The site on this target, methionyl-tRNA formyltransferase from Atopobiaceae, mixes hydrophobic side chains with charged groups and exposed loop backbone. A binder must cover the former without depriving the latter of polar partners. The structures and outcomes below reflect how a predictive model sees the interface, and none comes from experiment.

Target sequence: MAAYGCILPDELLDMFPLGCVNVHASLLPRWRGAAPIQRAVLEGDELAGASIMRVVHELDAGAYCAQVSTAVAGKTSSELLDELGHLGAEALVEAIGRIADGTAVWTEQDESLVTYAHKIEKAEMRLDPADGALVNVRRVLASTDAAPARCEVAGKGVRLMRARTCDDAVAAGEVLVSHGRVALGCADGALEVLDVKPDGKREMQASAWAAGLRADHLAWGRI

Starting nanobody: QVQLVQSGGGLVQAGGSLRLSCAASVRTFGMFYFGWYRQAPGKQRELVADILGKDHARYADSGKGRFTISRDNAKNTVYLQMNRLKPEDTAVYYCHAENPYFPDYEAWGQGTQVTVSS

Modelled complex:
Amino acid sequence: MAAYGCILPDELLDMFPLGCVNVHASLLPRWRGAAPIQRAVLEGDELAGASIMRVVHELDAGAYCAQVSTAVAGKTSSELLDELGHLGAEALVEAIGRIADGTAVWTEQDESLVTYAHKIEKAEMRLDPADGALVNVRRVLASTDAAPARCEVAGKGVRLMRARTCDDAVAAGEVLVSHGRVALGCADGALEVLDVKPDGKREMQASAWAAGLRADHLAWGRI
Amino acid sequence: QVQLVQSGGGLVQAGGSLRLSCAASVRTFGMFYFGWYRQAPGKQRELVADILGKDHARYADSGKGRFTISRDNAKNTVYLQMNRLKPEDTAVYYCHAENPYFPDYEAWGQGTQVTVSS
Repeated sequence: MAAYGCILPDELLDMFPLGCVNVHASLLPRWRGAAPIQRAVLEGDELAGASIMRVVHELDAGAYCAQVSTAVAGKTSSELLDELGHLGAEALVEAIGRIADGTAVWTEQDESLVTYAHKIEKAEMRLDPADGALVNVRRVLASTDAAPARCEVAGKGVRLMRARTCDDAVAAGEVLVSHGRVALGCADGALEVLDVKPDGKREMQASAWAAGLRADHLAWGRI
Repeated sequence: QVQLVQSGGGLVQAGGSLRLSCAASVRTFGMFYFGWYRQAPGKQRELVADILGKDHARYADSGKGRFTISRDNAKNTVYLQMNRLKPEDTAVYYCHAENPYFPDYEAWGQGTQVTVSS
């Protein structure tokens, strides 16, 4: 969109007699708001998607004429953004043709089904042994540079870049290091670290990080 | 561009109430997401409350049950009603507006001092 960044919203809308459309990164009416992809990950939605919608005077409230979707499970918000960027671009090109032909079909959003994707705050992304393993894993998967999934392990700050739930018996706040694997105990299970970025270091696989975790009683906590 | 002008605030005794106002100079008030943040000396700015759509509000734990965010689209104004104030609520309060379609339209108010004496 060549019109972004320099024009007030009303001026933009007035410039285009056919109206303006946007690619919103959710399956509207679900996840109106600032952080739709991250909220889909944090909530554990089965599907994430993109909607081709009219820009109107209420943010994210316009009718949509096309949607695309993809599975959420196991993907980071960054992977979903990239995937939905491609799927959304293809859907947009097709939708523009139908809008120009007058053959697009517009669906008004059902207000009773609207949910909101509030902005992601750094504090809510902090990892915490008092929370469940799945909740913490979803924070890792939804993490961004602006709102990283961070914790303290053995007194040092780290960001977890990829993780999954695991069956290891690890008490909340404890760390199990075994055969190049690192598991963090949570309130209702454990998570296995797959990729990590220790403060001041490059991202690395857990096996490389595990080699540096040589203490008798390792602990982790909310930072 | 969006300009946010804050009013309200001041000194209040513990247990008292204040109402902060944030007037937005825009034609498209409904196209913005609004929030209130605060910053105590030596601390980082933290979310107090935000509001999406007409009335979908979220509150930080520190003010939950005591603070209410609201918006009046006819007056292009966002409010923060703060009840049962505590000395730990002492901070500079900032209103915030953003529009994810137009990132250059993010704006902060000038800040309003709230001081709660014990």

Numbering runs sequentially along each chain, not by an antibody scheme. Edited residues belong to the binder, and the residues they contact belong to the target. Each trial is compared with the working design, the best so far.

## Trial 1

The edit is His56 to Ser in CDR2, where the histidine lies against target Tyr116 and His118. The substitution is predicted to enhance affinity and enters the working design. Serine still touches Tyr116, and its backbone hydrogen-bonds to His118. A smaller side chain may let the main chain approach more closely.

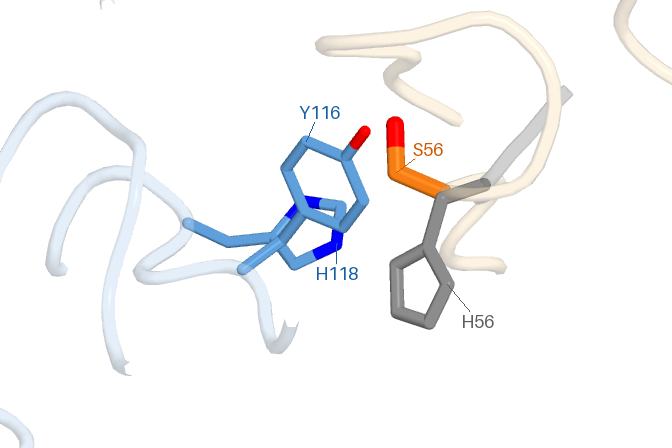
His56 to Ser beside target Tyr116 and His118, with the old side chain gray, the new one orange and target residues blue. Only one of the repeated predictions is pictured each time, with dashes for its possible hydrogen bonds; the text goes by what most predictions agree on, which may be fewer bonds.

## Trial 2

The edit is Leu52 to Ile in CDR2, where leucine also contacts Tyr116 and His118. It weakens predicted affinity and is dropped. Isoleucine keeps both partners and adds target Gly33, but CDR1 loses packing against Asp10, Leu13 and His57. Branching near the backbone may alter how this particular design sits.

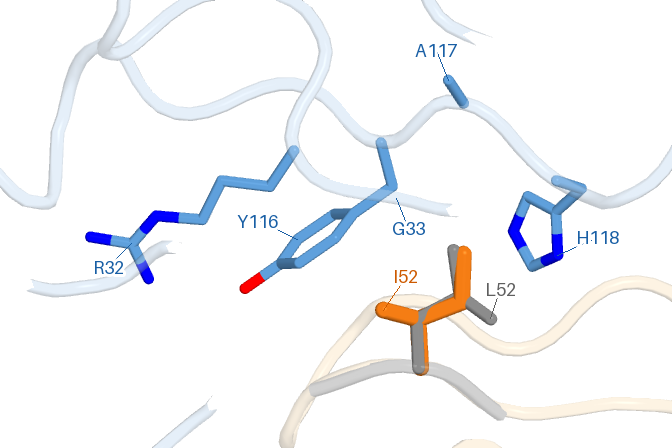
Leu52 to Ile near target Gly33, Tyr116 and His118.

## Trial 3

The edits are Thr28 to Asn and Met31 to Arg in CDR1, and Ser56 to His. Thr28 hydrogen-bonds to Asp10 and touches His57, Met31 meets Pro9, Leu13 and His57, and Ser56 engages Tyr116 and His118.

In silico, the set should lower affinity, and it is discarded. Arg31 bonds to the Val56 backbone, but Asn28 loses the Asp10 bonds and His56 the His118 bond. The binder shifts, breaking the backbone link from its Gly30 to Leu59. These losses probably outweigh the gain.

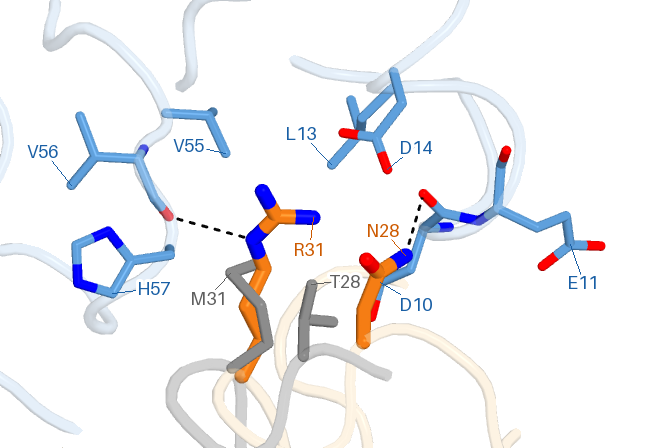
Met31 to Arg and Thr28 to Asn near target Asp10, Leu13, Val56 and His57.

## Trial 4

The edits are Tyr33 to Ile in CDR1, and Asn99 to Phe and Phe102 to Leu in CDR3. Tyr33 hydrogen-bonds to Asp60 and the target's Gly33 backbone, and touches Leu59, as does Asn99. Phe102 rests on Leu12.

This variant is computed to be affinity-enhancing, and all three edits carry forward. Ile33 contacts Ala34 and Leu59, Phe99 covers Pro9, and Leu102 reaches Ile7, Pro9 and Leu12. Better hydrophobic coverage may repay the lost hydrogen bonds, though no single edit can be credited.

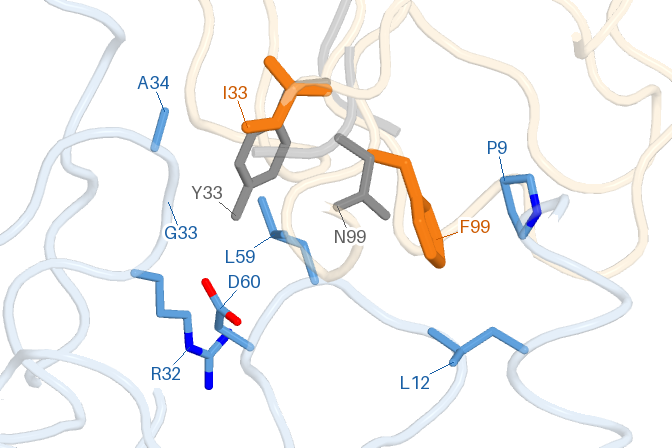
Tyr33 to Ile and Asn99 to Phe near target Pro9, Ala34, Leu59 and Asp60.

## Trial 5

The edits are Gly30 to Tyr, Ser56 to Gly and, in CDR3, Tyr105 to Lys. Gly30 bonds backbone to backbone with Leu59, Ser56 engages Tyr116 and His118, and Tyr105 lies on Pro9.

With these in place, the model suggests poorer binding, so the working design stands. The backbone bonds at 30 and 56 survive and Tyr30 adds Glu58. However, Gly56 leaves Tyr116 and Lys105 only grazes Cys6 and Ile7, so lost packing is a plausible cause.

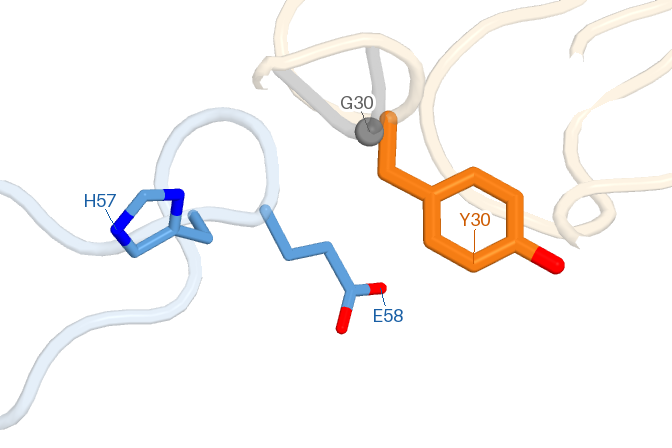
Gly30 to Tyr beside target His57 and Glu58.

## Trial 6

The edits are Gly30 to Met, Ile33 to Leu and Leu52 to Thr. All three original residues meet Leu59, while Ile33 also touches Ala34, and Leu52 touches Tyr116 and His118.

The substitutions greatly reduce predicted affinity and are not kept. The model cannot place the binder with confidence, so no new contacts can be read. Disturbing several neighbors of Leu59 at once may be responsible.

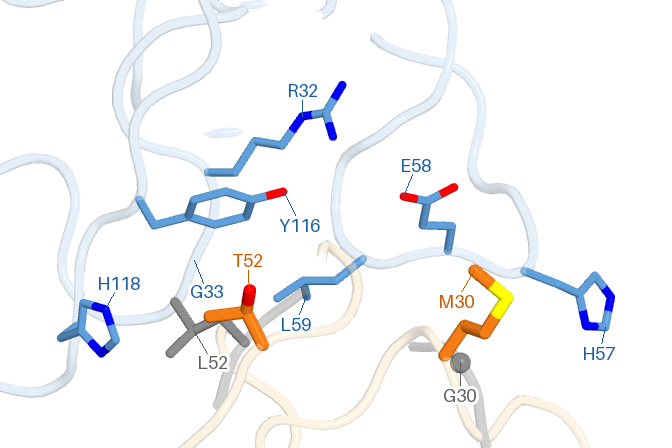
Leu52 to Thr and Gly30 to Met, overlaid on the earlier design's pose, near target Leu59, Tyr116 and His118.

## Trial 7

The edit is Met31 to Trp, replacing a residue that contacts Leu13, Val56 and His57. It sharply weakens predicted affinity and is dropped. Tryptophan reaches Pro9 and Val55 and bonds to the Val56 and His57 backbone, yet binder Val2, Arg27 and Leu52 lose contacts. The local contacts do not explain so large a penalty; the rigid ring may be too bulky here.

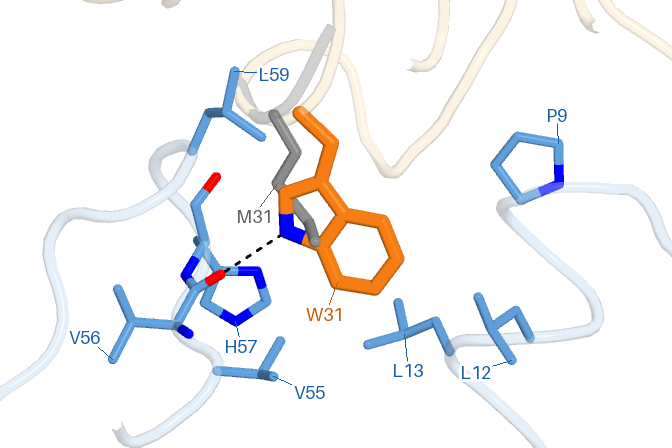
Met31 to Trp among target Pro9, Leu13, Val55, Val56 and His57.

## Trial 8

The edits are Met31 to Arg, Leu52 to Ile and Phe99 to Asn. Met31 touches Leu13, Val56 and His57, Leu52 touches Leu59, Tyr116 and His118, and Phe99 covers Pro9.

In silico, affinity should barely change, and the working design stays. Arg31 forms a salt bridge with Asp10 and bonds to the Val56 backbone, while Ile52 trades Leu59 for Gly33. Asn99 finds no stable partner, and binder Arg27 loses bonds to Asp10 and Asp14. Gains and losses appear to cancel.

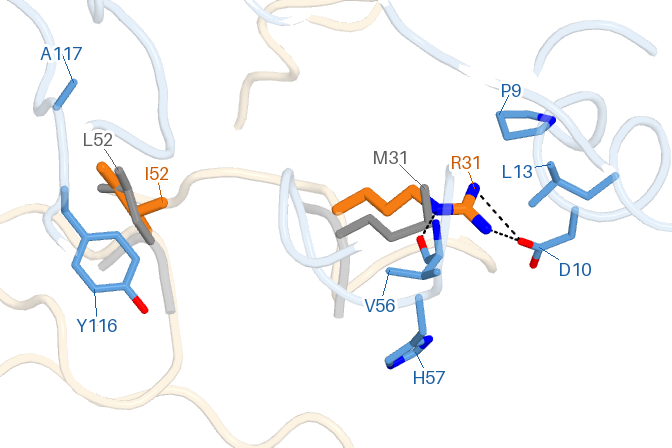
Met31 to Arg and Leu52 to Ile near target Asp10, Val56, His57 and Tyr116.

## Trial 9

The edits are Met31 to Asn, Leu52 to Ile and Gly53 to Ser. Met31 and Leu52 start with the contacts just described, and Gly53, in CDR2, only brushes Tyr116.

The combination is modelled as affinity-enhancing and becomes the working design. Asn31 bonds to the Val56 backbone, Ile52 reaches Gly33, and Ser53 both touches and hydrogen-bonds to Tyr116. Binder Tyr37 gains a bond to Glu121. Since Ile52 alone was unfavorable earlier, the gain may come from the small polar residues or the changed context.

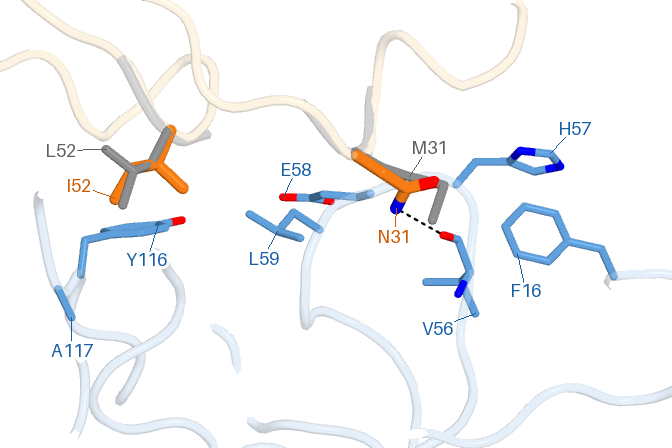
Leu52 to Ile and Met31 to Asn near target Val56, His57, Leu59 and Tyr116.

## Trial 10

The edit is Gly30 to Ser, at the residue whose backbone pairs with Leu59. With serine in place, the binder is expected to bind less well, so glycine stays. Ser30 hydrogen-bonds to His57 instead, and the Leu59 link disappears. Glycine may allow a loop conformation that side chains make less comfortable, consistent with the Tyr and Met variants.

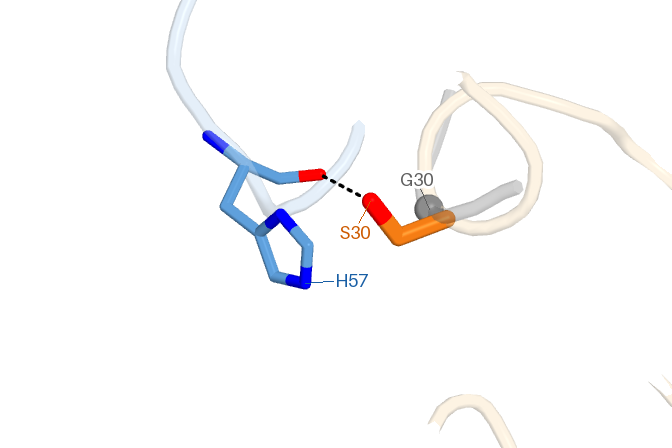
Gly30 to Ser beside target His57.

## Trial 11

The edits are Asn31 to Met, Phe99 to His and Tyr101 to Lys. Asn31 bonds to the Val56 backbone, and Phe99 covers Pro9 and Leu12. Tyr101, in CDR3, lies against Asn22, Val55 and Leu59 and hydrogen-bonds to Asp60.

The substitutions reduce computed affinity and are discarded. Lys101 forms a salt bridge with Asp60 and bonds to His24, but leaves Val55 and Leu59. His99 moves to Leu59, and Met31 touches only His57. The new polar contacts seemingly cannot replace the aromatic packing and the Val56 bond.

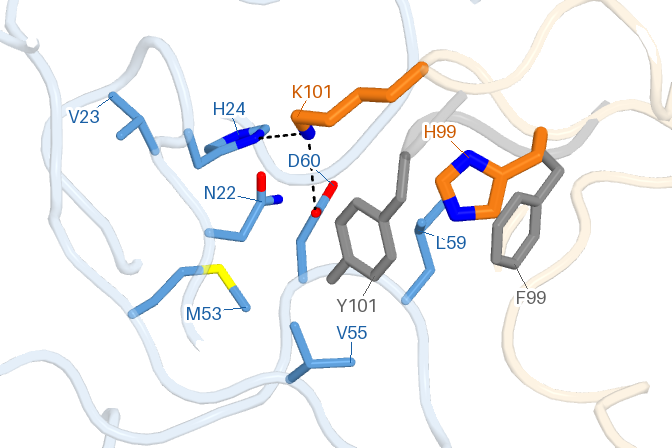
Tyr101 to Lys and Phe99 to His near target Asn22, His24, Val55, Leu59 and Asp60.

## Trial 12

The edits are Val26 to Asn and Phe32 to Tyr in CDR1, and Ile52 to Val. Val26 grazes Asp10, Phe32 rests on Pro9, and Ile52 contacts Gly33, Tyr116 and His118.

The set weakens predicted affinity and is dropped. Asn26 and Tyr32 behave much like their predecessors, but the shorter Val52 misses Gly33. Binder Val2 also leaves Pro9, and Leu102 leaves Ile7, suggesting a looser fit.

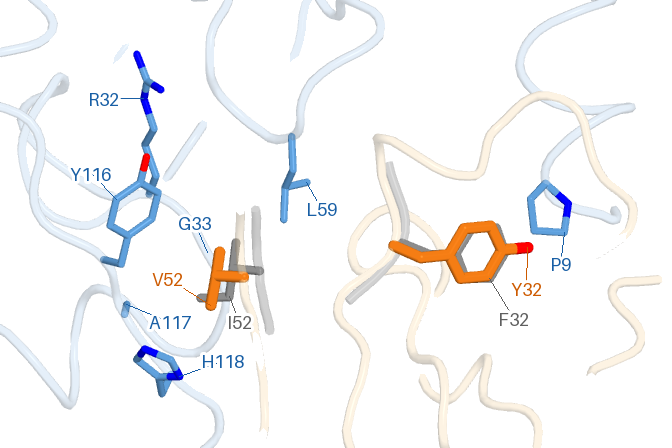
Ile52 to Val and Phe32 to Tyr near target Pro9, Gly33, Tyr116 and His118.

## Trial 13

The edits are Arg58 to Lys, Phe99 to Tyr and Pro100 to Leu. Arg58, in CDR2, forms salt bridges with Glu121 and Glu124, bonds to the Lys119 backbone and touches His118. Phe99 covers Pro9 and Leu12, and Pro100 meets Leu59.

In silico, these edits should lower affinity substantially, and none is kept. Lys58 retains His118 and Glu124 but loses Glu121 and Lys119. Tyr99 packs as before, while Leu100 moves to Gly33 and Ala34. Losing arginine's branched bonding and proline's rigidity could both contribute.

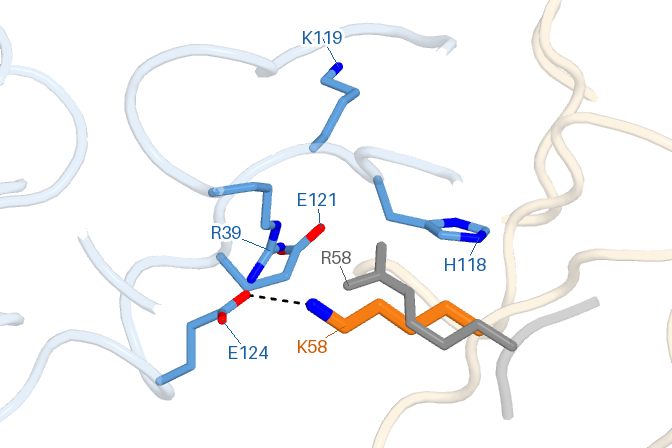
Arg58 to Lys among target Arg39, His118, Lys119, Glu121 and Glu124.

## Trial 14

The edits are Val26 to Ile, Thr28 to Ile and Phe32 to Glu. Val26 grazes Asp10, Thr28 bonds to Asp10 and touches Pro9 and Leu13, and Phe32 rests on Pro9.

This variant is predicted to be affinity-reducing and is set aside. Ile26 only skims Ile7, neither Ile28 nor Glu32 holds a lasting contact, and the binder shifts. Isoleucine lacks a hydroxyl for Asp10, and glutamate is probably a poor partner for nonpolar Pro9.

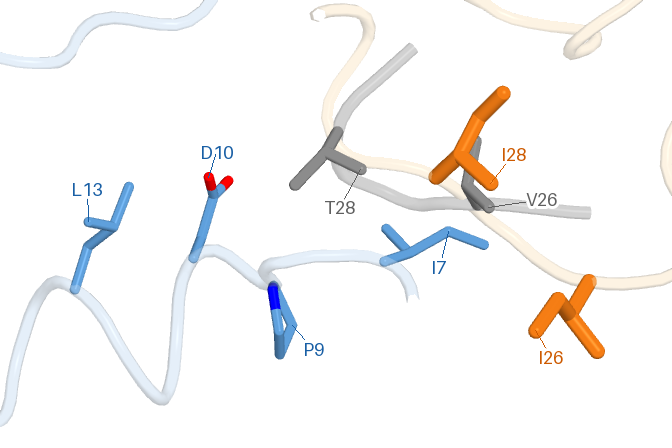
Thr28 to Ile and Val26 to Ile near target Ile7, Pro9, Asp10 and Leu13.

## Trial 15

The edits are Thr28 to Asn, Ser53 to Gly and Phe99 to Leu. Thr28 engages Pro9, Asp10 and Leu13, Ser53 bonds to Tyr116, and Phe99 covers Pro9 and Leu12.

With these in place, the binder is expected to bind far more weakly, and the working design stands. Asn28 and Gly53 make only glancing contact, and Leu99 has no consistent partner. All three CDRs lose a hold together, which may explain the size of the drop.

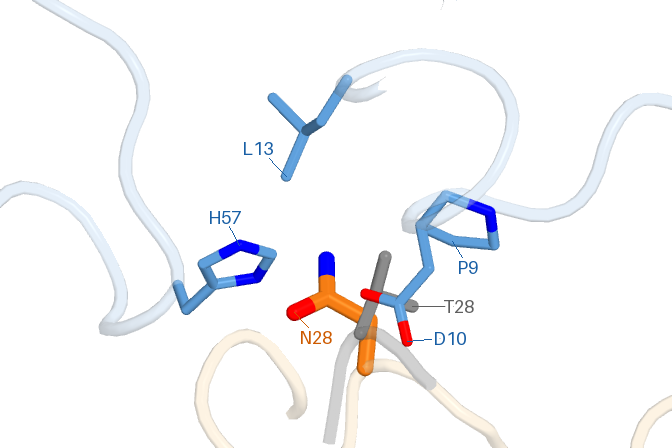
Thr28 to Asn near target Pro9, Asp10, Leu13 and His57.

## What the predictions favor

The best design comes from trial 9, with a confidently modelled interface and much better predicted binding than the start. It carries Asn31, Ile33, Ile52, Ser53, Ser56, Phe99 and Leu102.

Final nanobody: QVQLVQSGGGLVQAGGSLRLSCAASVRTFGNFIFGWYRQAPGKQRELVADIISKDSARYADSGKGRFTISRDNAKNTVYLQMNRLKPEDTAVYYCHAEFPYLPDYEAWGQGTQVTVSS

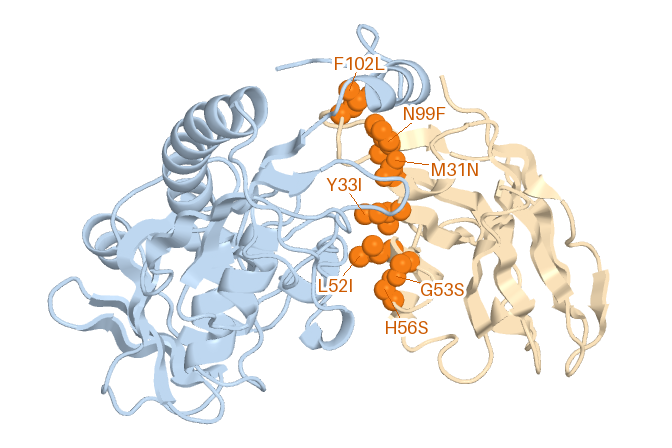
The final complex, with the target pale blue, the binder pale orange and side chains that differ from the start as orange spheres.

The predictions favor hydrophobic cover for the target's Ile7 to Leu13 stretch, supplied by binder Phe32, Phe99, Leu102 and Tyr105, with Thr28 and Arg27 bonding to Asp10. Around target Val55 to Asp60, they favor Gly30 for backbone pairing, compact polar Asn31, nonpolar Ile33 and Pro100, and Tyr101, which both packs and hydrogen-bonds. Target Tyr116 and His118 suit small serines at binder positions 53 and 56, with an aliphatic residue at 52. Target Glu121 and Glu124 suit arginine at 58.

The clearest things to avoid are Trp at binder position 31 and Ser at 30, each tested alone. Replacing Thr28 or Arg58, or putting charges at 32, 101 or 105, also looks unfavorable, though only in combined edits. Extra contacts do not reliably improve predicted binding when existing ones are displaced.